# Fitting a helical minibinder to the strands and loops of a bacterial Killer protein

This site on the bacterial Killer protein posed a problem of mixed chemistry. Hydrophobic side chains lay beside charged ones on its strands, while the neighbouring loops offered leucines, a proline and exposed backbone groups. A binder had to cover the greasy surfaces without depriving the polar groups of partners.

The target sequence: MIKCFHHKGLELFFTTGNKTGIKPHHAITLKTQLDAMHAAESIDDLNTPASWQLLQLTGDLSGFWSVNVSGNWRLIFRYIENHIELIDYLDYRLPKLQENAEHFISYPY

The starting minibinder, 63 residues long: SYREEAERLFEELLRLAYATGASERAPIEYIYIKRLFERGVISPKTAIKMVKGLMKRVREAAQ

This is the structural model for those sequences.
């Protein structure tokens, strides 16, 4: 059962169907996933379909899980005592590395 | 300051992730920890701890 969201736009979508806080082409998948999370009786209920790529996070994030929405977008949530909390919705693509522009040293003649 | 150290460690972890070809879990964890730090949900000291732990796991997975 879903207890709370960390993402306001996703919460609005789940509770009202309003899509303004999500990517519109994710709506069908997100509805299916959120409905499954709300009805889940174990974490294994989210292990199918395989395209969701259920993944447990590690270290200080153990207890958090992720499912793939589409492309680089995932849901991240905490699973505890058959409740789902802190649902977040994000693009997990790593930002590009920023180059240091300064690697020349000026020498006076 | 702890904030400046956290920012340097996020940059170091990002470079490590690219250098090792980290995929799946590590990119997700990086992005989420950074999101929590940027939102003020975790302190700079907590972010430092979490980033160091993730860097260790990324290095170990690359071996």
């Amino acid at each position: 059962m879903i207890k709370c969201f960390h993402h306001k736009g996703l919460e609005l979508f789940f509770t009202t169907g309003n899509k303004t806080g999500i990517k519109p082409h994710h709506a069908i998948t997100l509805k299916t996933q959120l409905d499954a999370m709300h009805a889940a009786e174990s974490i294994d209920d989210l292990n199918t379909p395989a395209s969701w790529q259920l993944l447990q996070l590690t270290g200080d994030l153990s207890g958090f899980w992720s499912v793939n929405v589409s492309g680089n977008w995932r849901l991240i949530f905490r699973y505890i005592e058959n409740h789902i909390e802190l649902i977040d919705y994000l693009d997990y693509r790593l930002p590009k590395l920023q180059e240091n522009a300064e690697h020349f040293i000026s020498y006076p003649y | 300051s702890y904030r400046e150290e956290a920012e340097r460690l996020f940059e170091e972890l990002l470079r490590l992730a690219y250098a090792t070809g980290a995929s799946e879990r590590a990119p997700i964890e990086y992005i989420y920890i950074k999101r929590l730090f940027e939102r003020g949900v975790i302190s700079p000291k907590t972010a430092i701890k979490m980033v160091k732990g993730l860097m260790k796991r990324v290095r170990e997975a690359a071996q």

Helix 1 of the binder met the target loop from L94 to Q98, helix 2 lay against the strands and adjoining loops, and helix 3 reached the target loop around T58 and D60. All structures and binding outcomes described here were predicted by computer, and none was measured. Each variant was made from the best design so far, called the current lead, and compared with it.

## The T58 loop and the strand surface

The first variant was E24F/R57E. Binder E24 had only grazed target L55, whereas binder R57 lay against target T58 and hydrogen-bonded to it. Predicted binding was much weaker, and the starting design stayed. F24 settled against target L55, and E57 kept a hydrogen bond to T58 but lost the packing. An acid brought near target D60 may have been unfavorable, although the cost could not be assigned to either edit.

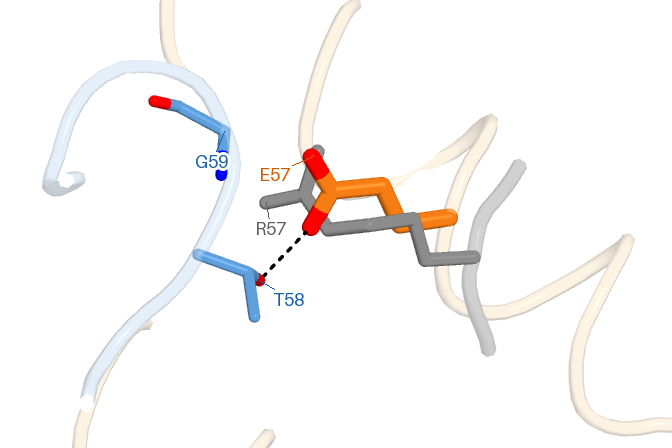
R57E beside target T58 and G59, with the old side chain in gray, the new one in orange and target residues in blue. These views use one predicted model apiece and draw its polar contacts as dashes; the text goes by what most predictions agree on, which may be fewer bonds.

In Y32F/V41D, the original tyrosine had rested on target L61, F64, I76 and D88, and the valine had hardly reached target H6. Predicted affinity increased, making this the current lead. F32 kept the three hydrophobic partners and exchanged D88 for target L90, binder R35 gained a hydrogen bond to the backbone of target Y89, and D41 remained peripheral. A plain phenyl ring plausibly suited this largely nonpolar patch, but its contribution was not isolated.

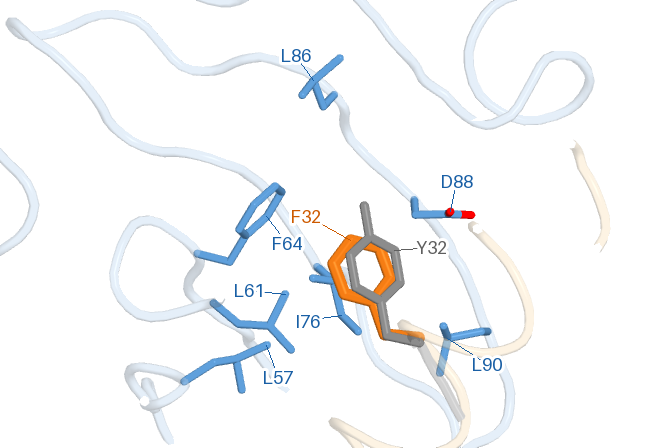
Y32F among target L57, L61, F64, I76, L86, D88 and L90.

## The L94 loop and the strands leading into it

L14F/R15K altered helix 1, where L14 had contacted target L94, P95 and L97, and R15 had lain along L97 and bonded to the backbone of target Q98. The pair was expected to reduce affinity sharply and was dropped. F14 touched only P95, K15 had no stable partner, and binder Y18 lost its bonds to the L94 and P95 backbone while gaining one at target Y92. The bulkier ring or the shorter cation probably upset the fit of the whole loop.

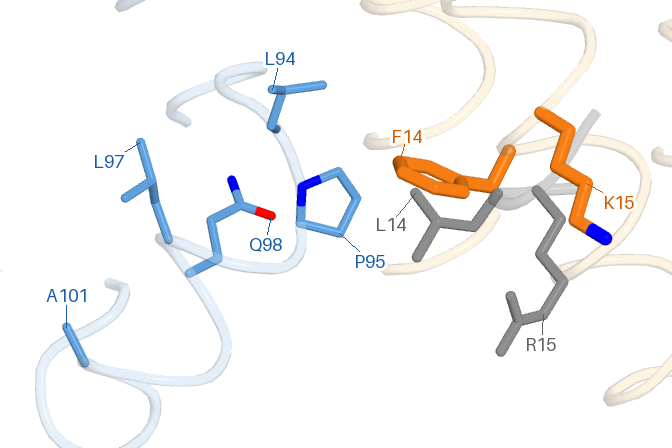
L14F and R15K with target L94, P95, L97, Q98 and A101.

Next came I31A/K49R. Binder I31 had touched target L90 and Y92, and binder K49 had formed a salt bridge with target D60. The predicted effect was positive, and both edits were carried forward. A31 still touched Y92, R49 preserved the bridge, and binder P27 now reached Y92 too. Trimming position 31 may have let that tyrosine sit closer to the helix, or arginine may have paired better with the aspartate.

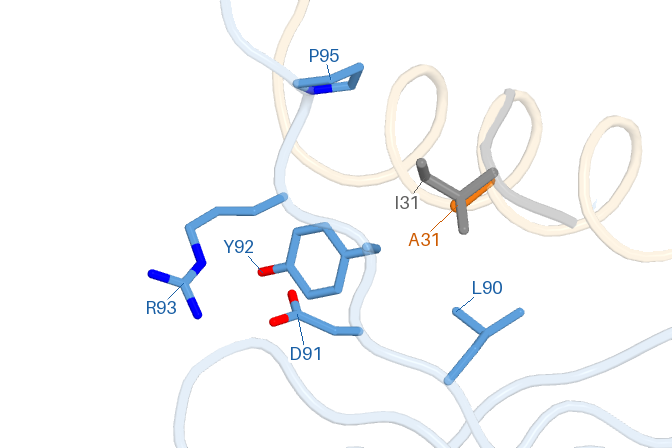
I31A near target L90, D91, Y92, R93 and P95.

A17M/F32L replaced an alanine that just brushed target L94 and the ring that covered target L61, F64, I76, D88 and L90. Predicted affinity decreased, so the current lead stood. M17 made fuller contact with L94, but L32 no longer reached D88 or L90. Leucine was perhaps too small to span the strand surface, a loss that new contacts elsewhere apparently did not repay.

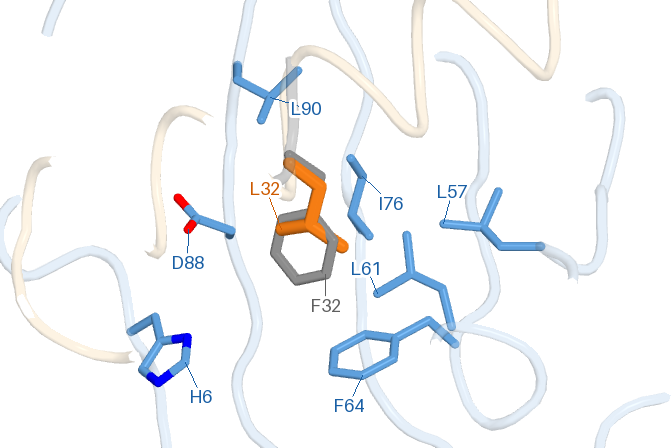
F32L amid target H6, L57, L61, F64, I76, D88 and L90.

Before Y18F/D41Y, binder Y18 had nestled against target L94, P95 and L97 and hydrogen-bonded to the backbone at L94 and P95, while binder D41 skimmed target H6. The variant was predicted to be highly damaging and was set aside. Y41 leaned on H6, but F18 touched only target R93, and binder L14 lost L94 and L97. The tyrosine hydroxyl had likely helped hold the loop where neighbouring side chains could reach it.

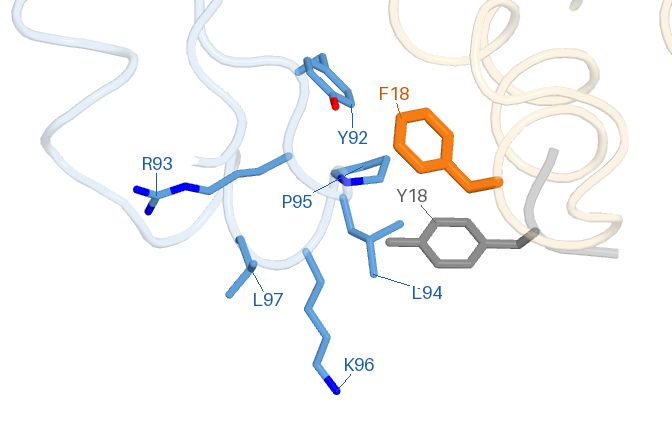
Y18F alongside the target stretch from Y92 to L97.

F32Y/R57K restored the hydroxyl to the ring on the target's strand patch and replaced the arginine that lay against and bonded to target T58. Predicted binding was essentially unchanged, and the current lead was retained. Y32 kept all the partners of F32, and K57 bonded to T58, including its backbone. Barring effects that cancelled, either ring and either cation seemed acceptable, which cautioned against crediting the earlier gain to Y32F alone.

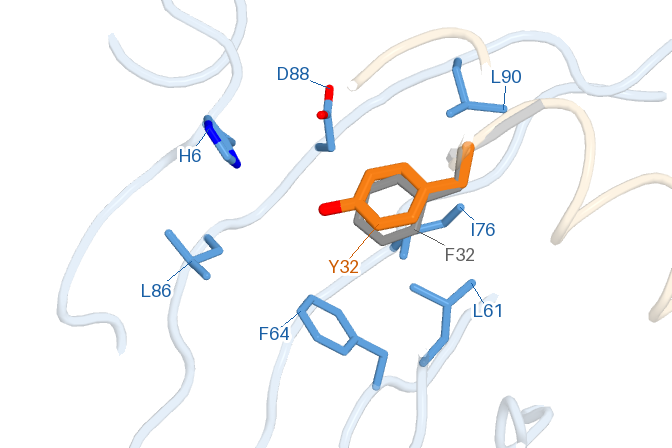
F32Y with target H6, L61, F64, I76, L86, D88 and L90.

## Helix 2 and the loops on either side

R25K/L36F changed an arginine that had lain across target L55 and T58 and bonded to the Q56 backbone, plus a leucine at the fringe of target H6. Predicted affinity fell steeply, and neither edit was kept. K25 held the backbone bond but lost the packing, while F36 remained marginal. Lysine probably could not replace the broad, flat guanidinium group, though the added bulk at position 36 may also have mattered.

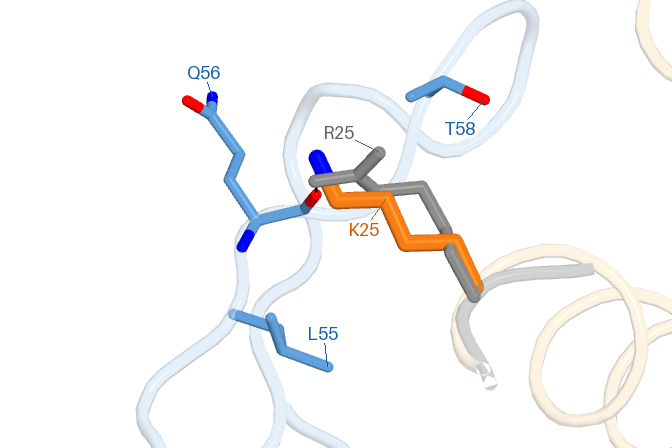
R25K next to target L55, Q56 and T58.

Y18F/I28V removed the hydroxyl from the tyrosine on the target's L94 loop and shortened an isoleucine seated on target R74, I76 and Y92. Predicted binding was far weaker than for the current lead. F18 retained only L94, without backbone bonds, and V28 traded I76 for target L55. A second large loss involving Y18F strengthened the case for the hydroxyl, although the smaller valine could have shared the blame.

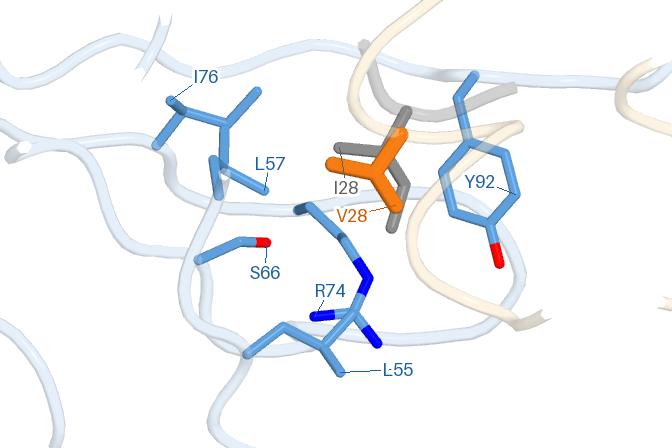
I28V among target L55, L57, S66, R74, I76 and Y92.

E29W/R57G replaced the binder's hydrogen-bonding partners for target T58. E29 had engaged both its side chain and backbone while resting on target L57 and L61, and binder R57 had also lain against it. The predicted effect was strongly negative, and the variant was discarded. The binder could not be placed reliably, so no new contacts could be read. Lost hydrogen bonds, crowding by tryptophan and a helix loosened by glycine were all plausible causes.

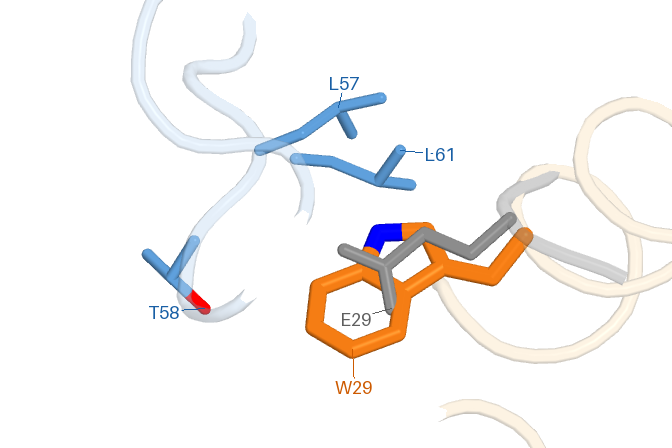
E29W with target L57, T58 and L61.

In L14I/R39Y, the leucine had touched target L94, P95 and L97, and the arginine had contacted target H6 and formed a salt bridge with target D88. These edits were expected to reduce affinity and were not adopted. I14 lost L94, while Y39 kept H6 but offered D88 only a hydrogen bond. Either the altered branching or the missing charge could have accounted for the decline.

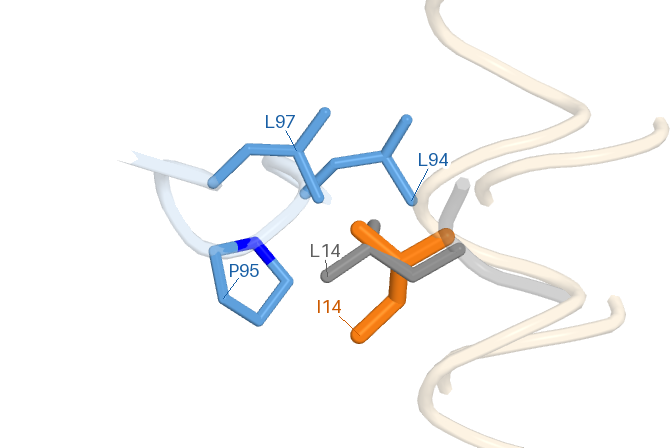
L14I beside target L94, P95 and L97.

P27I/Y30K edited the early part of helix 2, where the proline had met target Y92 and L94 and the tyrosine had met L94 and P95. Predicted binding was stronger, and this variant became the current lead. I27 kept the proline's partners and K30 touched only L94. Binder E24 gained a hydrogen bond to target Y92, though binder Y18 lost its bond to the L94 backbone. Isoleucine may have supplied more hydrophobic surface or a more regular helix, but the contacts alone did not clearly explain the gain.

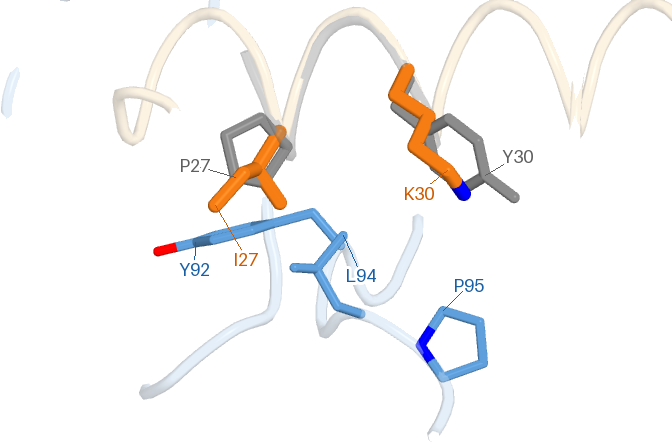
P27I and Y30K with target Y92, L94 and P95.

R25Y/L36Y put tyrosines in place of the arginine that touched target L55 and bonded to the Q56 backbone, and of the leucine that grazed target H6 and D88. A large drop in affinity was predicted, leaving the current lead in place. No trustworthy arrangement of the complex emerged. Tyrosine may have been unable to reproduce the arginine's backbone bond, or a ring at position 36 may again have fitted poorly.

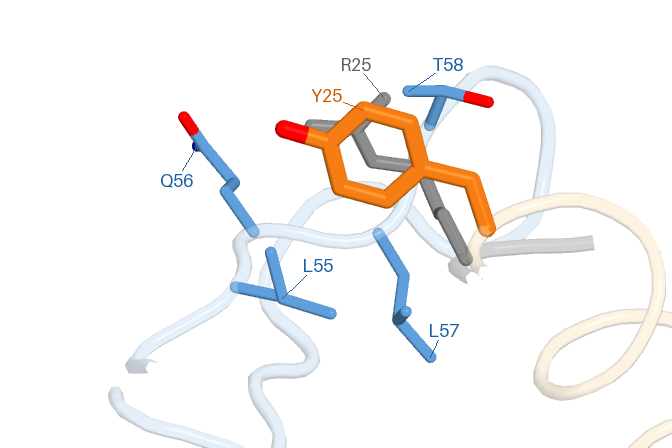
R25Y near target L55, Q56, L57 and T58.

## The flanking helices and the edges of the site

L14M/R25Y combined the same replacement of the arginine on target L55 and Q56 with an edit to the leucine on target L94, P95 and L97. It was predicted to be severely damaging and went no further. Y25 touched L55 without the backbone bond, M14 made no lasting contact, and binder Y18 lost its bond to P95. The binder seemed to have loosened its hold on both loops at once.

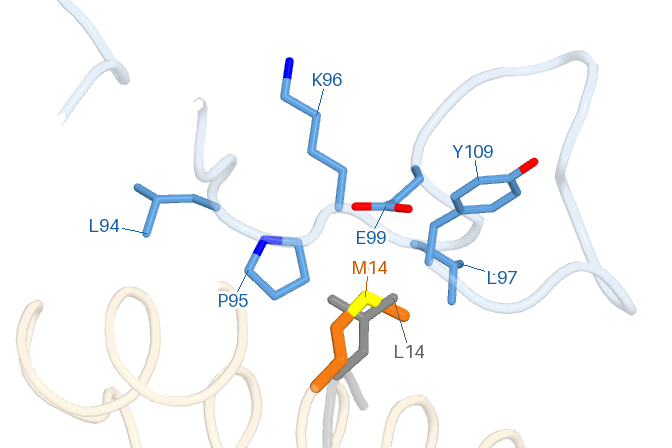
L14M with target L94, P95, K96, L97, E99 and Y109.

For R15T/M50D, the starting contacts were a hydrogen bond from binder R15 to the backbone of target Q98 and packing between binder M50 and target D60. Predicted affinity decreased, and the edits were left behind. T15 found no stable partner, D50 sat close to the like-charged D60, and binder L14 and Y18 lost some loop contacts. Charge repulsion and a less secure helix 1 were both reasonable explanations.

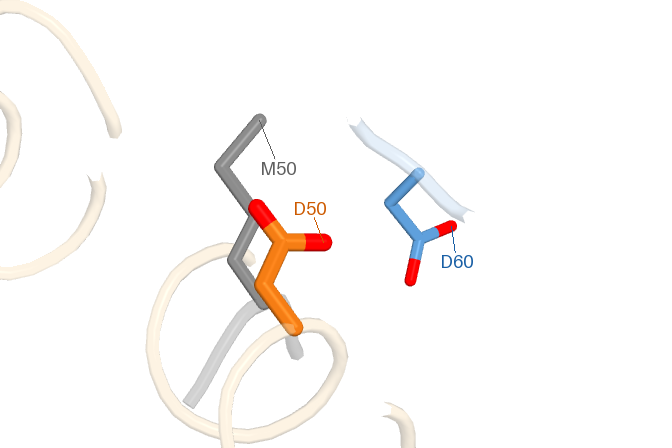
M50D beside target D60.

K34Y/V51A involved two binder residues with no persistent target contact. Predicted binding was weaker, so the current lead remained. Neither new side chain engaged the target, although binder I28 lost target I76 and binder K30 lost target L94. Direct contacts did not explain the result; altered packing between the binder's own helices was one possibility.

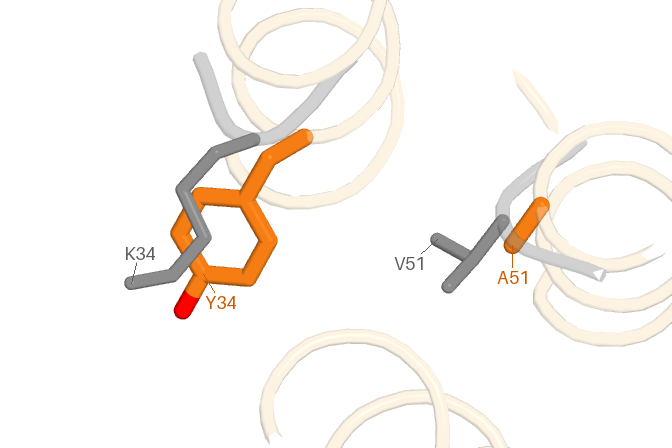
K34Y and V51A, with no target residue near enough to be drawn.

L14I/Y18T changed the two helix 1 residues that shared target L94, P95 and L97, the tyrosine also bonding to the P95 backbone. The predicted effect was negative, and the variant was not kept. I14 only brushed target E99, T18 had no steady partner, and binder I27 and K30 both lost L94. These β-branched side chains probably lacked the shape and reach to keep the loop against the binder.

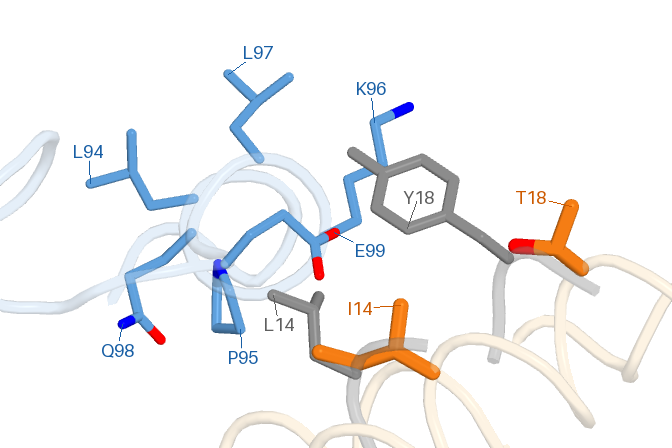
L14I and Y18T along the target stretch from L94 to E99.

## The interface as a whole

The best design carried P27I/Y30K/I31A/Y32F/V41D/K49R, and its predicted binding was much stronger than that of the start, with a confidently modelled interface.

Its sequence: SYREEAERLFEELLRLAYATGASERAIIEKAFIKRLFERGDISPKTAIRMVKGLMKRVREAAQ

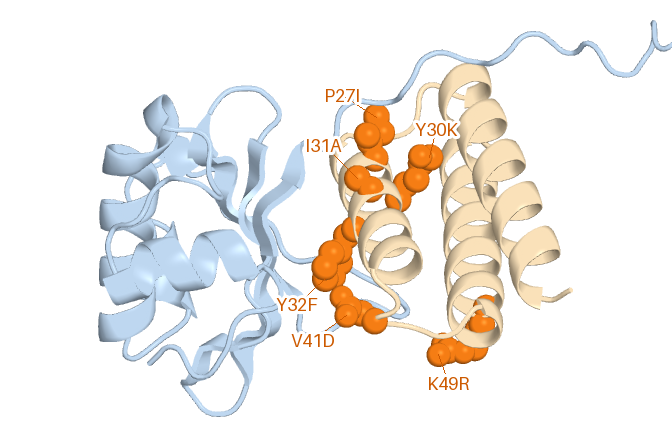
The whole final complex, with the target in pale blue, the binder in pale orange and side chains that differ from the start as orange spheres.

Because the edits came in pairs, preferences at single positions remained inferences. On the strands, the predictions favored an aromatic ring at binder position 32, either phenylalanine or tyrosine, over target L61, F64, I76 and L90. Around target Y92, they favored isoleucines at binder positions 27 and 28 with a small residue at 31. The target's L94 loop was best served by binder L14, the ring and hydroxyl of Y18, and the long reach of R15.

Across the site, the predictions favored binder R25 and E29 for hydrogen bonds to target Q56 and T58, supported by a basic residue at binder position 57. Positive charges at binder positions 39 and 49 complemented target D88 and D60. They argued against acids on helix 3 near D60, aromatic replacements at binder positions 25, 29 and 36, and even conservative-looking swaps that reshaped L14, shortened R25 or removed the hydroxyl from Y18.